# Reading the interface of a minibinder for an O-methyltransferase

The target is a family 3 O-methyltransferase from Chloroflexota, or possibly one domain of it. The binding site is formed mainly by two helical stretches and nearby loops.

Target sequence: MEEIAPSIARYLDALVPERTGDMVIMEDYAKAHGFPIIGPSAGYFCYLMTRVMGARKVFELGSGYGYSTAWFARGVHENGGGVVHHTVWDSNLSNMARLHLKNMGYENIVVYHIGEAVETLRNTDDTFDIVFNDIDKSAYPDSLPVIKSKLKKGGMLIVDNILWHGRILDPSERSRDTEAIRVMIDMVRNDPEWIYSIVPLRDGLLLAYKQ

The starting minibinder, 73 residues long: SKELVEKLVKEAKEAAEEYAKIIRNANISEEDKKRLLRNLSYFKFVQIQYIKRGQFENAQEVAVESYKEFANL

Predicted complex (target, then binder):
Amino acid sequence: MEEIAPSIARYLDALVPERTGDMVIMEDYAKAHGFPIIGPSAGYFCYLMTRVMGARKVFELGSGYGYSTAWFARGVHENGGGVVHHTVWDSNLSNMARLHLKNMGYENIVVYHIGEAVETLRNTDDTFDIVFNDIDKSAYPDSLPVIKSKLKKGGMLIVDNILWHGRILDPSERSRDTEAIRVMIDMVRNDPEWIYSIVPLRDGLLLAYKQ
Amino acid sequence: SKELVEKLVKEAKEAAEEYAKIIRNANISEEDKKRLLRNLSYFKFVQIQYIKRGQFENAQEVAVESYKEFANL
Repeated sequence: MEEIAPSIARYLDALVPERTGDMVIMEDYAKAHGFPIIGPSAGYFCYLMTRVMGARKVFELGSGYGYSTAWFARGVHENGGGVVHHTVWDSNLSNMARLHLKNMGYENIVVYHIGEAVETLRNTDDTFDIVFNDIDKSAYPDSLPVIKSKLKKGGMLIVDNILWHGRILDPSERSRDTEAIRVMIDMVRNDPEWIYSIVPLRDGLLLAYKQ
Repeated sequence: SKELVEKLVKEAKEAAEEYAKIIRNANISEEDKKRLLRNLSYFKFVQIQYIKRGQFENAQEVAVESYKEFANL
């Protein structure tokens, strides 16, 4: 079981078209330092969804140094332009993301926010085709009403780490983060305005389409 | 040239060590020191990658932006 799952993950990553430039730099740093990013297969999937939806307005909660941002920006650019909101607490990470996305040709697409992600979204006077949620997991349940209010009808919520390293399967796993993820899953399942699926790619992506 | 790349990589590593000393000696919380040292490590890695790829203007831009953030401690 475990051996099959890691070999599948390596295989799927290997199928992603070759990255160049700053994408490789970000991937190499993550590998060398064990720094979590969504990775090539999940990143390419986000790009695919952006293209499928014709998305032009994307908001990220918890953008790191711009890795997922780059995948969304590629899709938005190819859809004819628009905006991707990059949101982090750390001004140094915001500056590094700005350098990476500028070098990739996306400086006119990405808007940068430094601050608490949910409050930033609440105060943004716009609605979005895609919202990507990758904040602290304990905040997932409280983030959902704000996200839903800022997501267009027909828009897509994408939530990272929804399988939480398999912890959600263990009834004895009662940590604050694990329970918060379970609560968010239940909130989505119990709201008829969501059409949803959990995709077991990397650490699980929740896709929730707002009817 | 290889000699220029080696020189610039050495200079980047030396500058990063100087900023690491500034961070360690700053009058800030231990949590903030850890965060800034992690970010410094990232900036150094990226700068060195730009140097090795011959992207010297990008490397200089990283150094300027990174050093601004740490010089104000």

One side of the site carries target Ile25, Asp28, Tyr29 and His33; the other carries Asn92, Asn95, Met96, Leu99, His100 and Asn103. Target Tyr65 and Asp90 lie in loops. The binder meets this surface with helices 2 and 3.

All structures and effects on binding here are computed, not measured. Each variant makes one substitution in the incumbent, the best design so far, and is compared with it.

## Binder helices 2 and 3

Problem: What happens when F43M exchanges an aromatic ring on helix 2 for a flexible chain?

Solution: The substitution is predicted to strengthen binding greatly, and this variant becomes the incumbent. Like Phe43, Met43 lies against target Asn92 and Met96. Elsewhere, binder Ser41 gains a hydrogen bond to target Tyr29, and binder Glu65 gains one to target Asn95. Slender methionine may fit this spot more easily than a rigid ring, letting both helices settle.

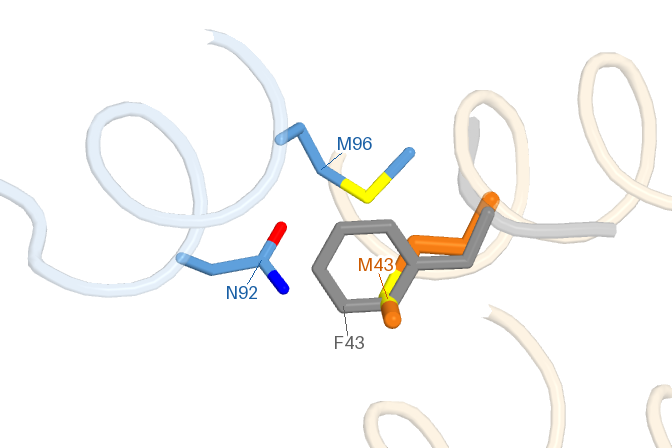
F43M beside target Asn92 and Met96, with the old side chain in gray, the new one in orange and target residues in blue. Here and below, any dashes link polar atoms that lie close in one sampled model; the text counts only contacts that most of the models share.

Problem: With Met43 in place, how does F45I, which replaces another ring on helix 2, fare?

Solution: It is predicted to bind far worse, so Phe45 stays. The ring spans target Ile25, Asp28, Tyr29 and His33, whereas isoleucine reaches only the latter two, and hydrogen bonds rearrange elsewhere. A broad, flat side chain probably covers this surface better than a compact, branched one.

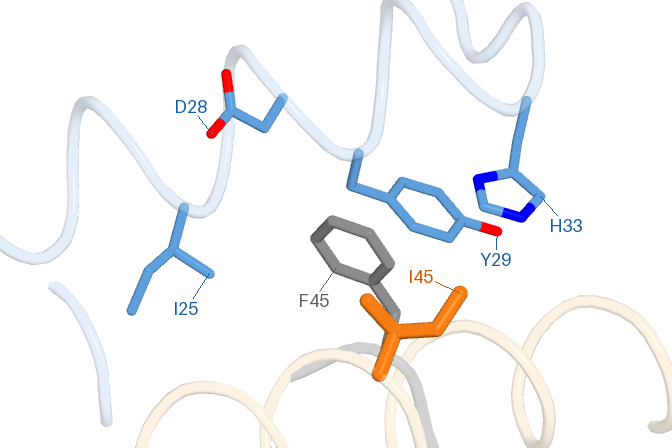
F45I with target Ile25, Asp28, Tyr29 and His33.

Problem: On helix 3, what comes of trading an amide for a hydrocarbon with N58L?

Solution: Predicted binding is essentially unchanged, and the incumbent stands. Asn58 hydrogen-bonds to target Asn103; leucine instead rests against that residue and Leu99. The added nonpolar contact may offset the lost polar one.

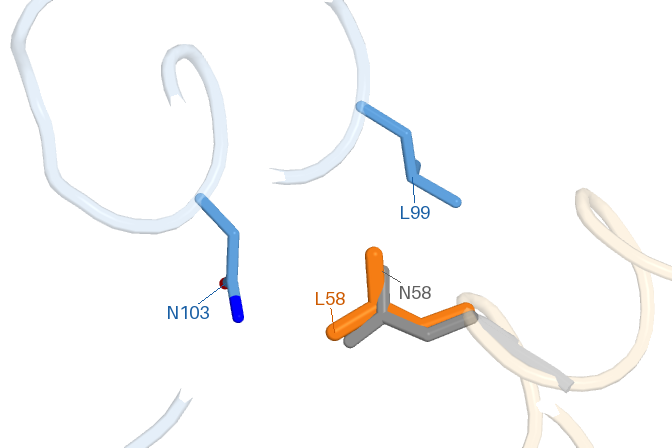
N58L with target Leu99 and Asn103.

## Along helix 2, between target Asp90 and Ile25

Problem: N39Y puts a large aromatic residue on helix 2. What is the effect?

Solution: The variant underperforms in silico and is set aside. Asn39 hydrogen-bonds to target Asp90 and touches Asn92. Tyrosine keeps the Asn92 contact and reaches target Met96, but Asp90 loses both that hydrogen bond and its salt bridge with binder Arg35. The ring may be too bulky for this polar corner.

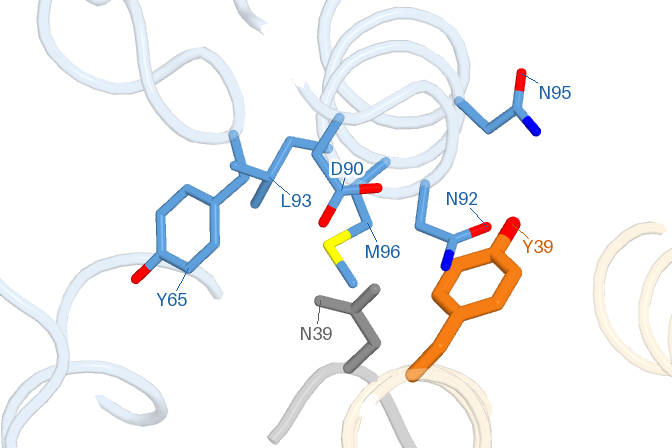
N39Y among target Tyr65, Asp90, Asn92 and Met96.

Problem: What about N39Q, which carries the same amide one carbon farther out?

Solution: This is predicted to weaken binding greatly, and Asn39 remains. Glutamine preserves the contacts with target Asp90 and Asn92, while binder Asn58 loses its bond to target Asn103. The extra length may strain the fit, but the contacts do not explain so large an effect.

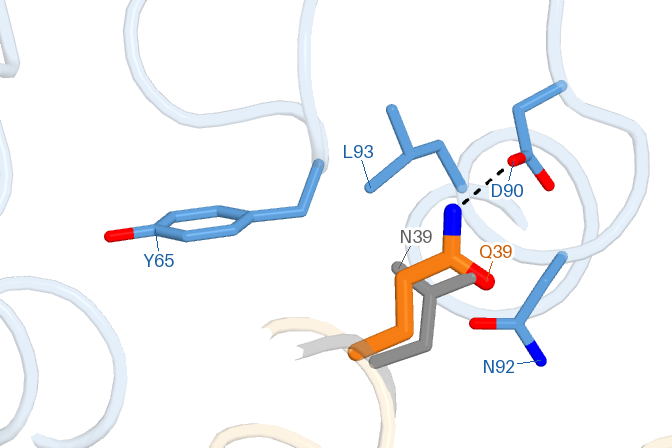
N39Q among target Tyr65, Asp90, Asn92 and Leu93.

Problem: Farther along the helix, R53W swaps a positive charge for an indole ring. Does it matter?

Solution: The swap is predicted to be tolerated, without gain, and is not kept. Both side chains lean on target Ile25. Tryptophan adds target Gly21, while binder Phe45 slips off target His33. Arginine's hydrocarbon stem may already supply what Ile25 needs.

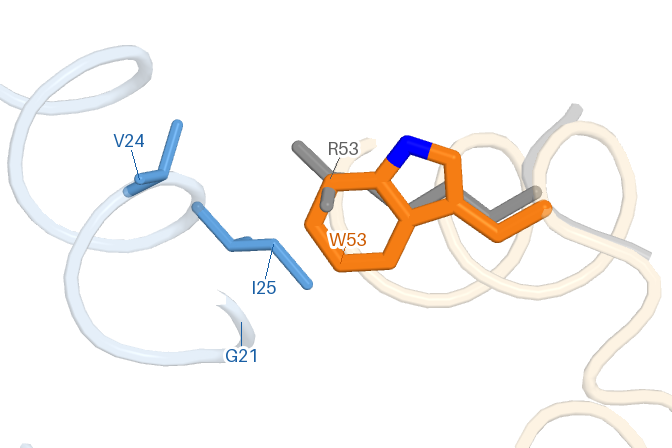
R53W near target Gly21, Val24 and Ile25.

Problem: What follows when V46G removes a side chain from helix 2?

Solution: Binding is predicted to be far worse, so valine stays. Val46 nestles among target Ile25, Met96 and His100, bridging both sides of the site; glycine only grazes Met96. It probably leaves a cavity, and its flexibility may also loosen the helix.

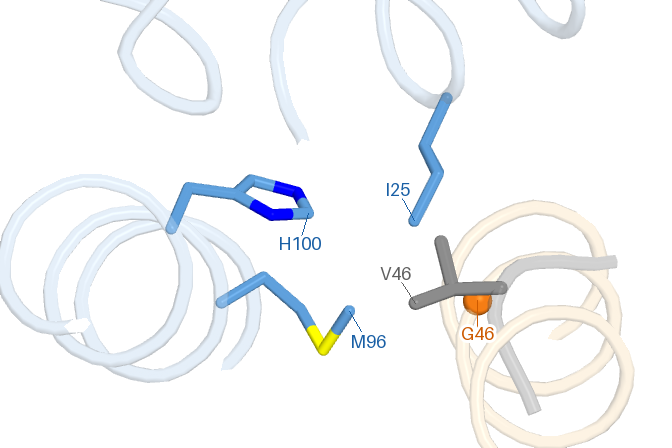
V46G with target Ile25, Met96 and His100.

Problem: R35K exchanges one positive residue on helix 2 for another. How does it compare?

Solution: The two perform about equally in silico, and Arg35 is retained. Arginine forms a salt bridge with target Asp90, whereas lysine simply lies against it. That bridge appears to contribute little by itself.

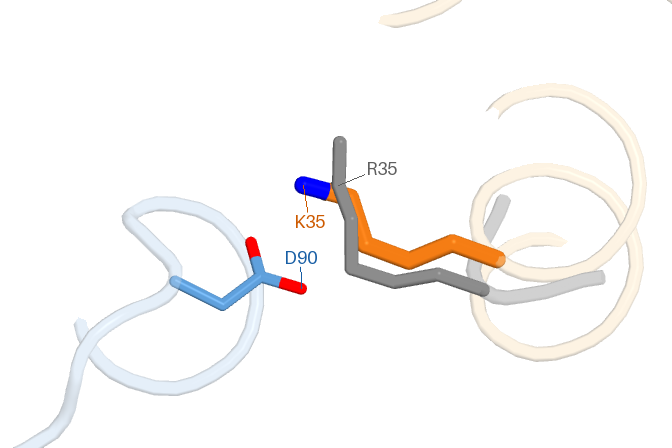
R35K beside target Asp90.

## Around target Tyr29 and Asn92

Problem: How does the design respond to S41W, a big increase in size on helix 2?

Solution: The substitution is predicted to be neutral and is not carried forward. Serine's hydrogen bond to target Tyr29 disappears, and tryptophan merely brushes that ring. The bond seems dispensable, and the added bulk probably points away from the interface.

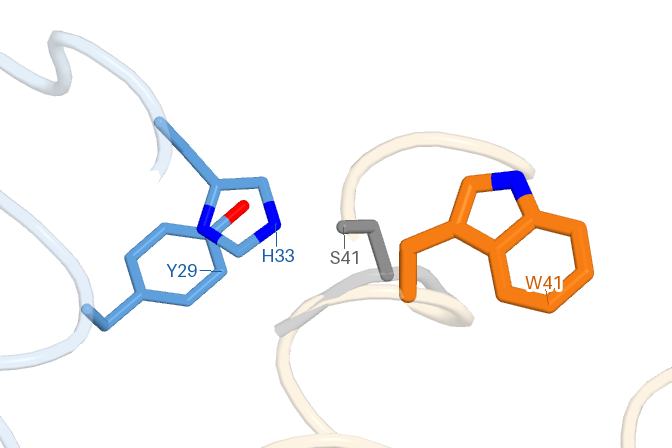
S41W near target Tyr29 and His33.

Problem: Back at binder position 39, what does the short, branched side chain of N39T do?

Solution: Threonine is predicted to be tolerated, leaving the incumbent in place. It touches target Asn92 but gives up asparagine's hydrogen bond to Asp90. Binder Glu69 also ceases to crowd the like-charged Asp90, which may compensate. Alongside tyrosine and glutamine, this suggests that compactness matters more here than the bond.

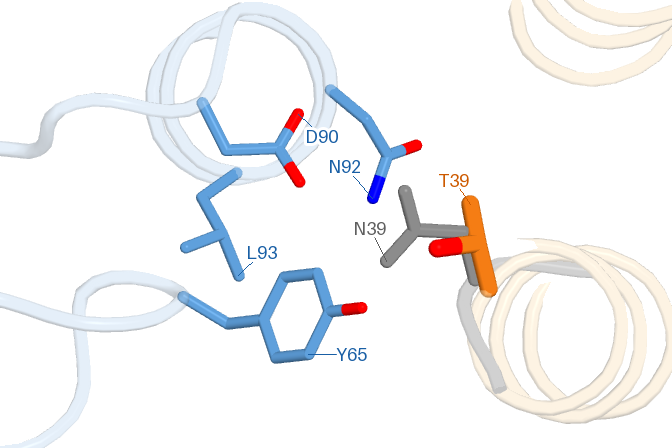
N39T among target Tyr65, Asp90, Asn92 and Leu93.

Problem: Y42F removes a hydroxyl group from helix 2. What is the result?

Solution: The change is predicted to be severely damaging, and Tyr42 stays. Tyrosine sits against target Tyr29, Tyr65 and Met96 while hydrogen-bonding to His100. Phenylalanine keeps that packing and adds target Leu93, but cannot make the bond, and several contacts elsewhere lapse. The hydroxyl plausibly positions the ring and satisfies a partly buried histidine.

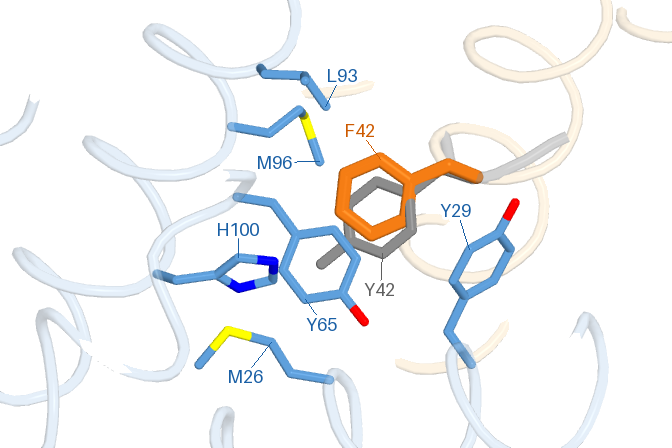
Y42F among target Tyr29, Tyr65, Leu93, Met96 and His100.

Problem: And if Y42M puts a flexible chain in the same place?

Solution: This variant is predicted to bind worse and is dropped. Methionine touches target Tyr29, Tyr65 and Leu93 but loses Met96 and the His100 bond. Both replacements thus point to that bond, although the contacts do not show why methionine costs less than phenylalanine.

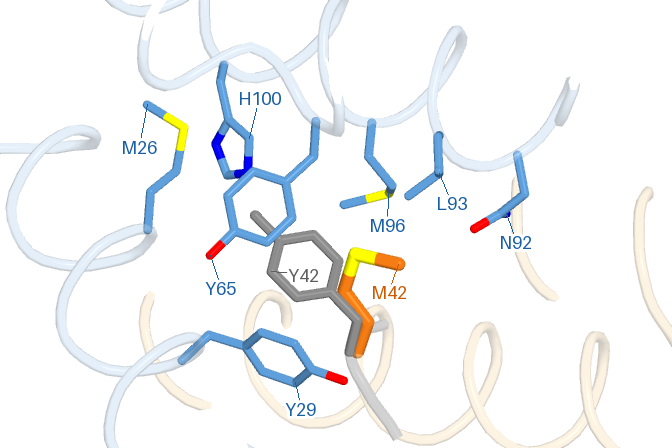
Y42M among target Tyr29, Tyr65, Leu93, Met96 and His100.

Problem: What does a long, positively charged side chain bring in F45R?

Solution: It underperforms the incumbent in silico, and Phe45 is kept. Arginine holds on to target Tyr29 but loses Ile25, Asp28 and His33, forming no salt bridge with the aspartate. As with isoleucine, reduced coverage is the likely cost.

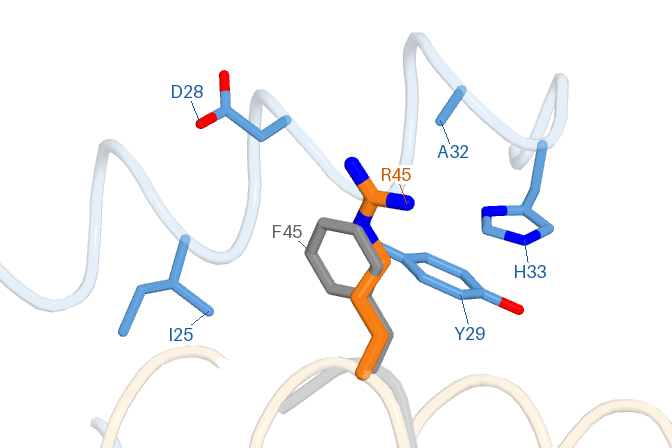
F45R with target Ile25, Asp28, Tyr29 and His33.

Problem: S41E introduces a negative charge on helix 2. Which way does the prediction move?

Solution: Predicted binding hardly moves, so Ser41 remains. Glutamate skims target Tyr29 and His33 without serine's hydrogen bond, while other polar contacts shift from target Asn95 toward Ser91 and Asn92. Binder position 41 again looks permissive.

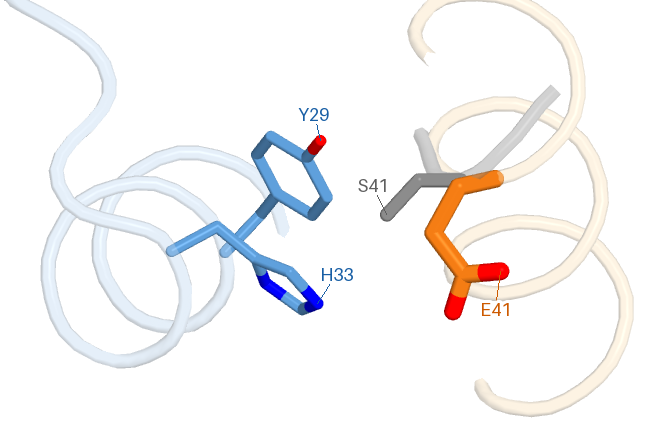
S41E near target Tyr29 and His33.

## Polar side chains facing target Ile25 and Asn95

Problem: Q49L replaces a polar residue on helix 2 with leucine. How does it fare?

Solution: It is predicted to weaken binding, and Gln49 stays. Either residue touches target Ile25, but with leucine, binder Phe45 loses Ile25 and binder Tyr50 loses target Leu99. Leucine's branching may disturb its neighbours, even though its chemistry suits a hydrophobic partner.

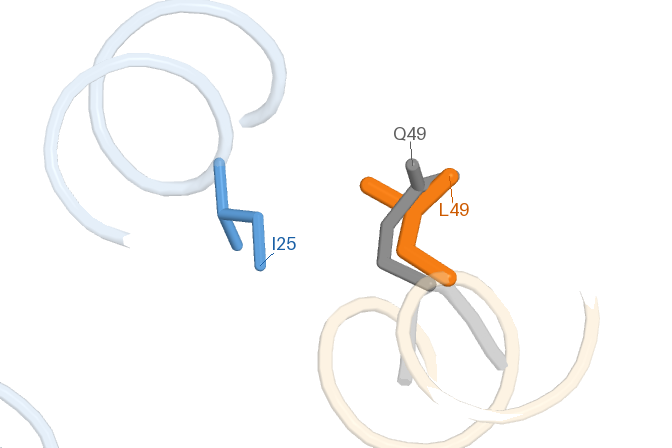
Q49L beside target Ile25.

Problem: E65L replaces a charged residue on helix 3 with leucine. What happens here?

Solution: The substitution is predicted to be advantageous, and the variant becomes the incumbent. Leu65 stays against target Asn95 without glutamate's hydrogen bond, and binder Asn58 loses its bond to target Asn103. These contacts do not explain the gain. Leucine may be cheaper to shield from water than a carboxylate, and it suits a helix well.

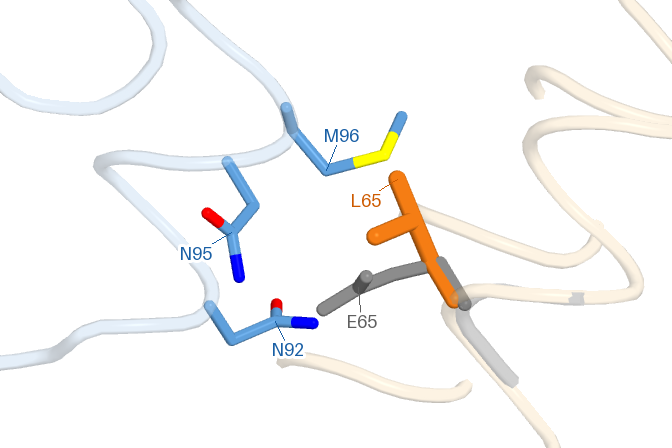
E65L with target Asn92, Asn95 and Met96.

## The whole interface

The best design overall carries F43M/E65L and is predicted to bind far better than the start, with a confidently modelled interface.

Final sequence: SKELVEKLVKEAKEAAEEYAKIIRNANISEEDKKRLLRNLSYMKFVQIQYIKRGQFENAQEVAVLSYKEFANL

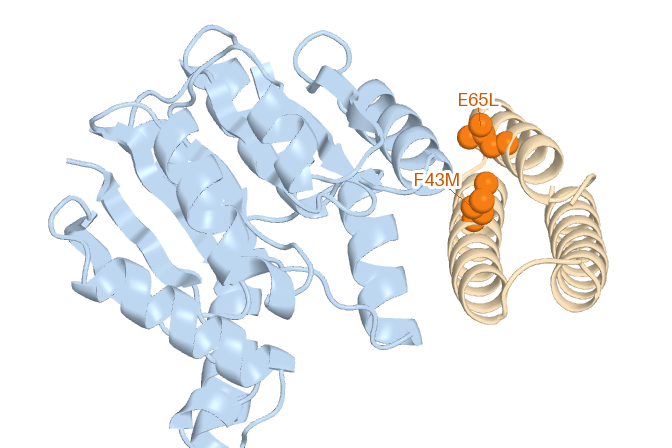
The final complex, with the target in pale blue, the binder in pale orange and the F43M/E65L side chains as orange spheres.

The predictions favor an interface carried by binder helix 2: tyrosine at 42 to hydrogen-bond with target His100, flexible methionine at 43 against target Asn92 and Met96, a broad aromatic ring at 45 across target Ile25 to His33, and valine at 46 between the two sides of the site. Binder Tyr50 also makes extensive contacts, though no variant tests it.

Around this core, they favor a compact polar residue at binder position 39, glutamine over leucine at 49, and leucine over glutamate at 65. Positions 35, 41, 53 and 58 tolerate the alternatives tried. The changes to avoid, by these predictions, are lengthening residue 39, losing the hydroxyl at 42, restoring the ring at 43, giving up the ring at 45 and emptying position 46.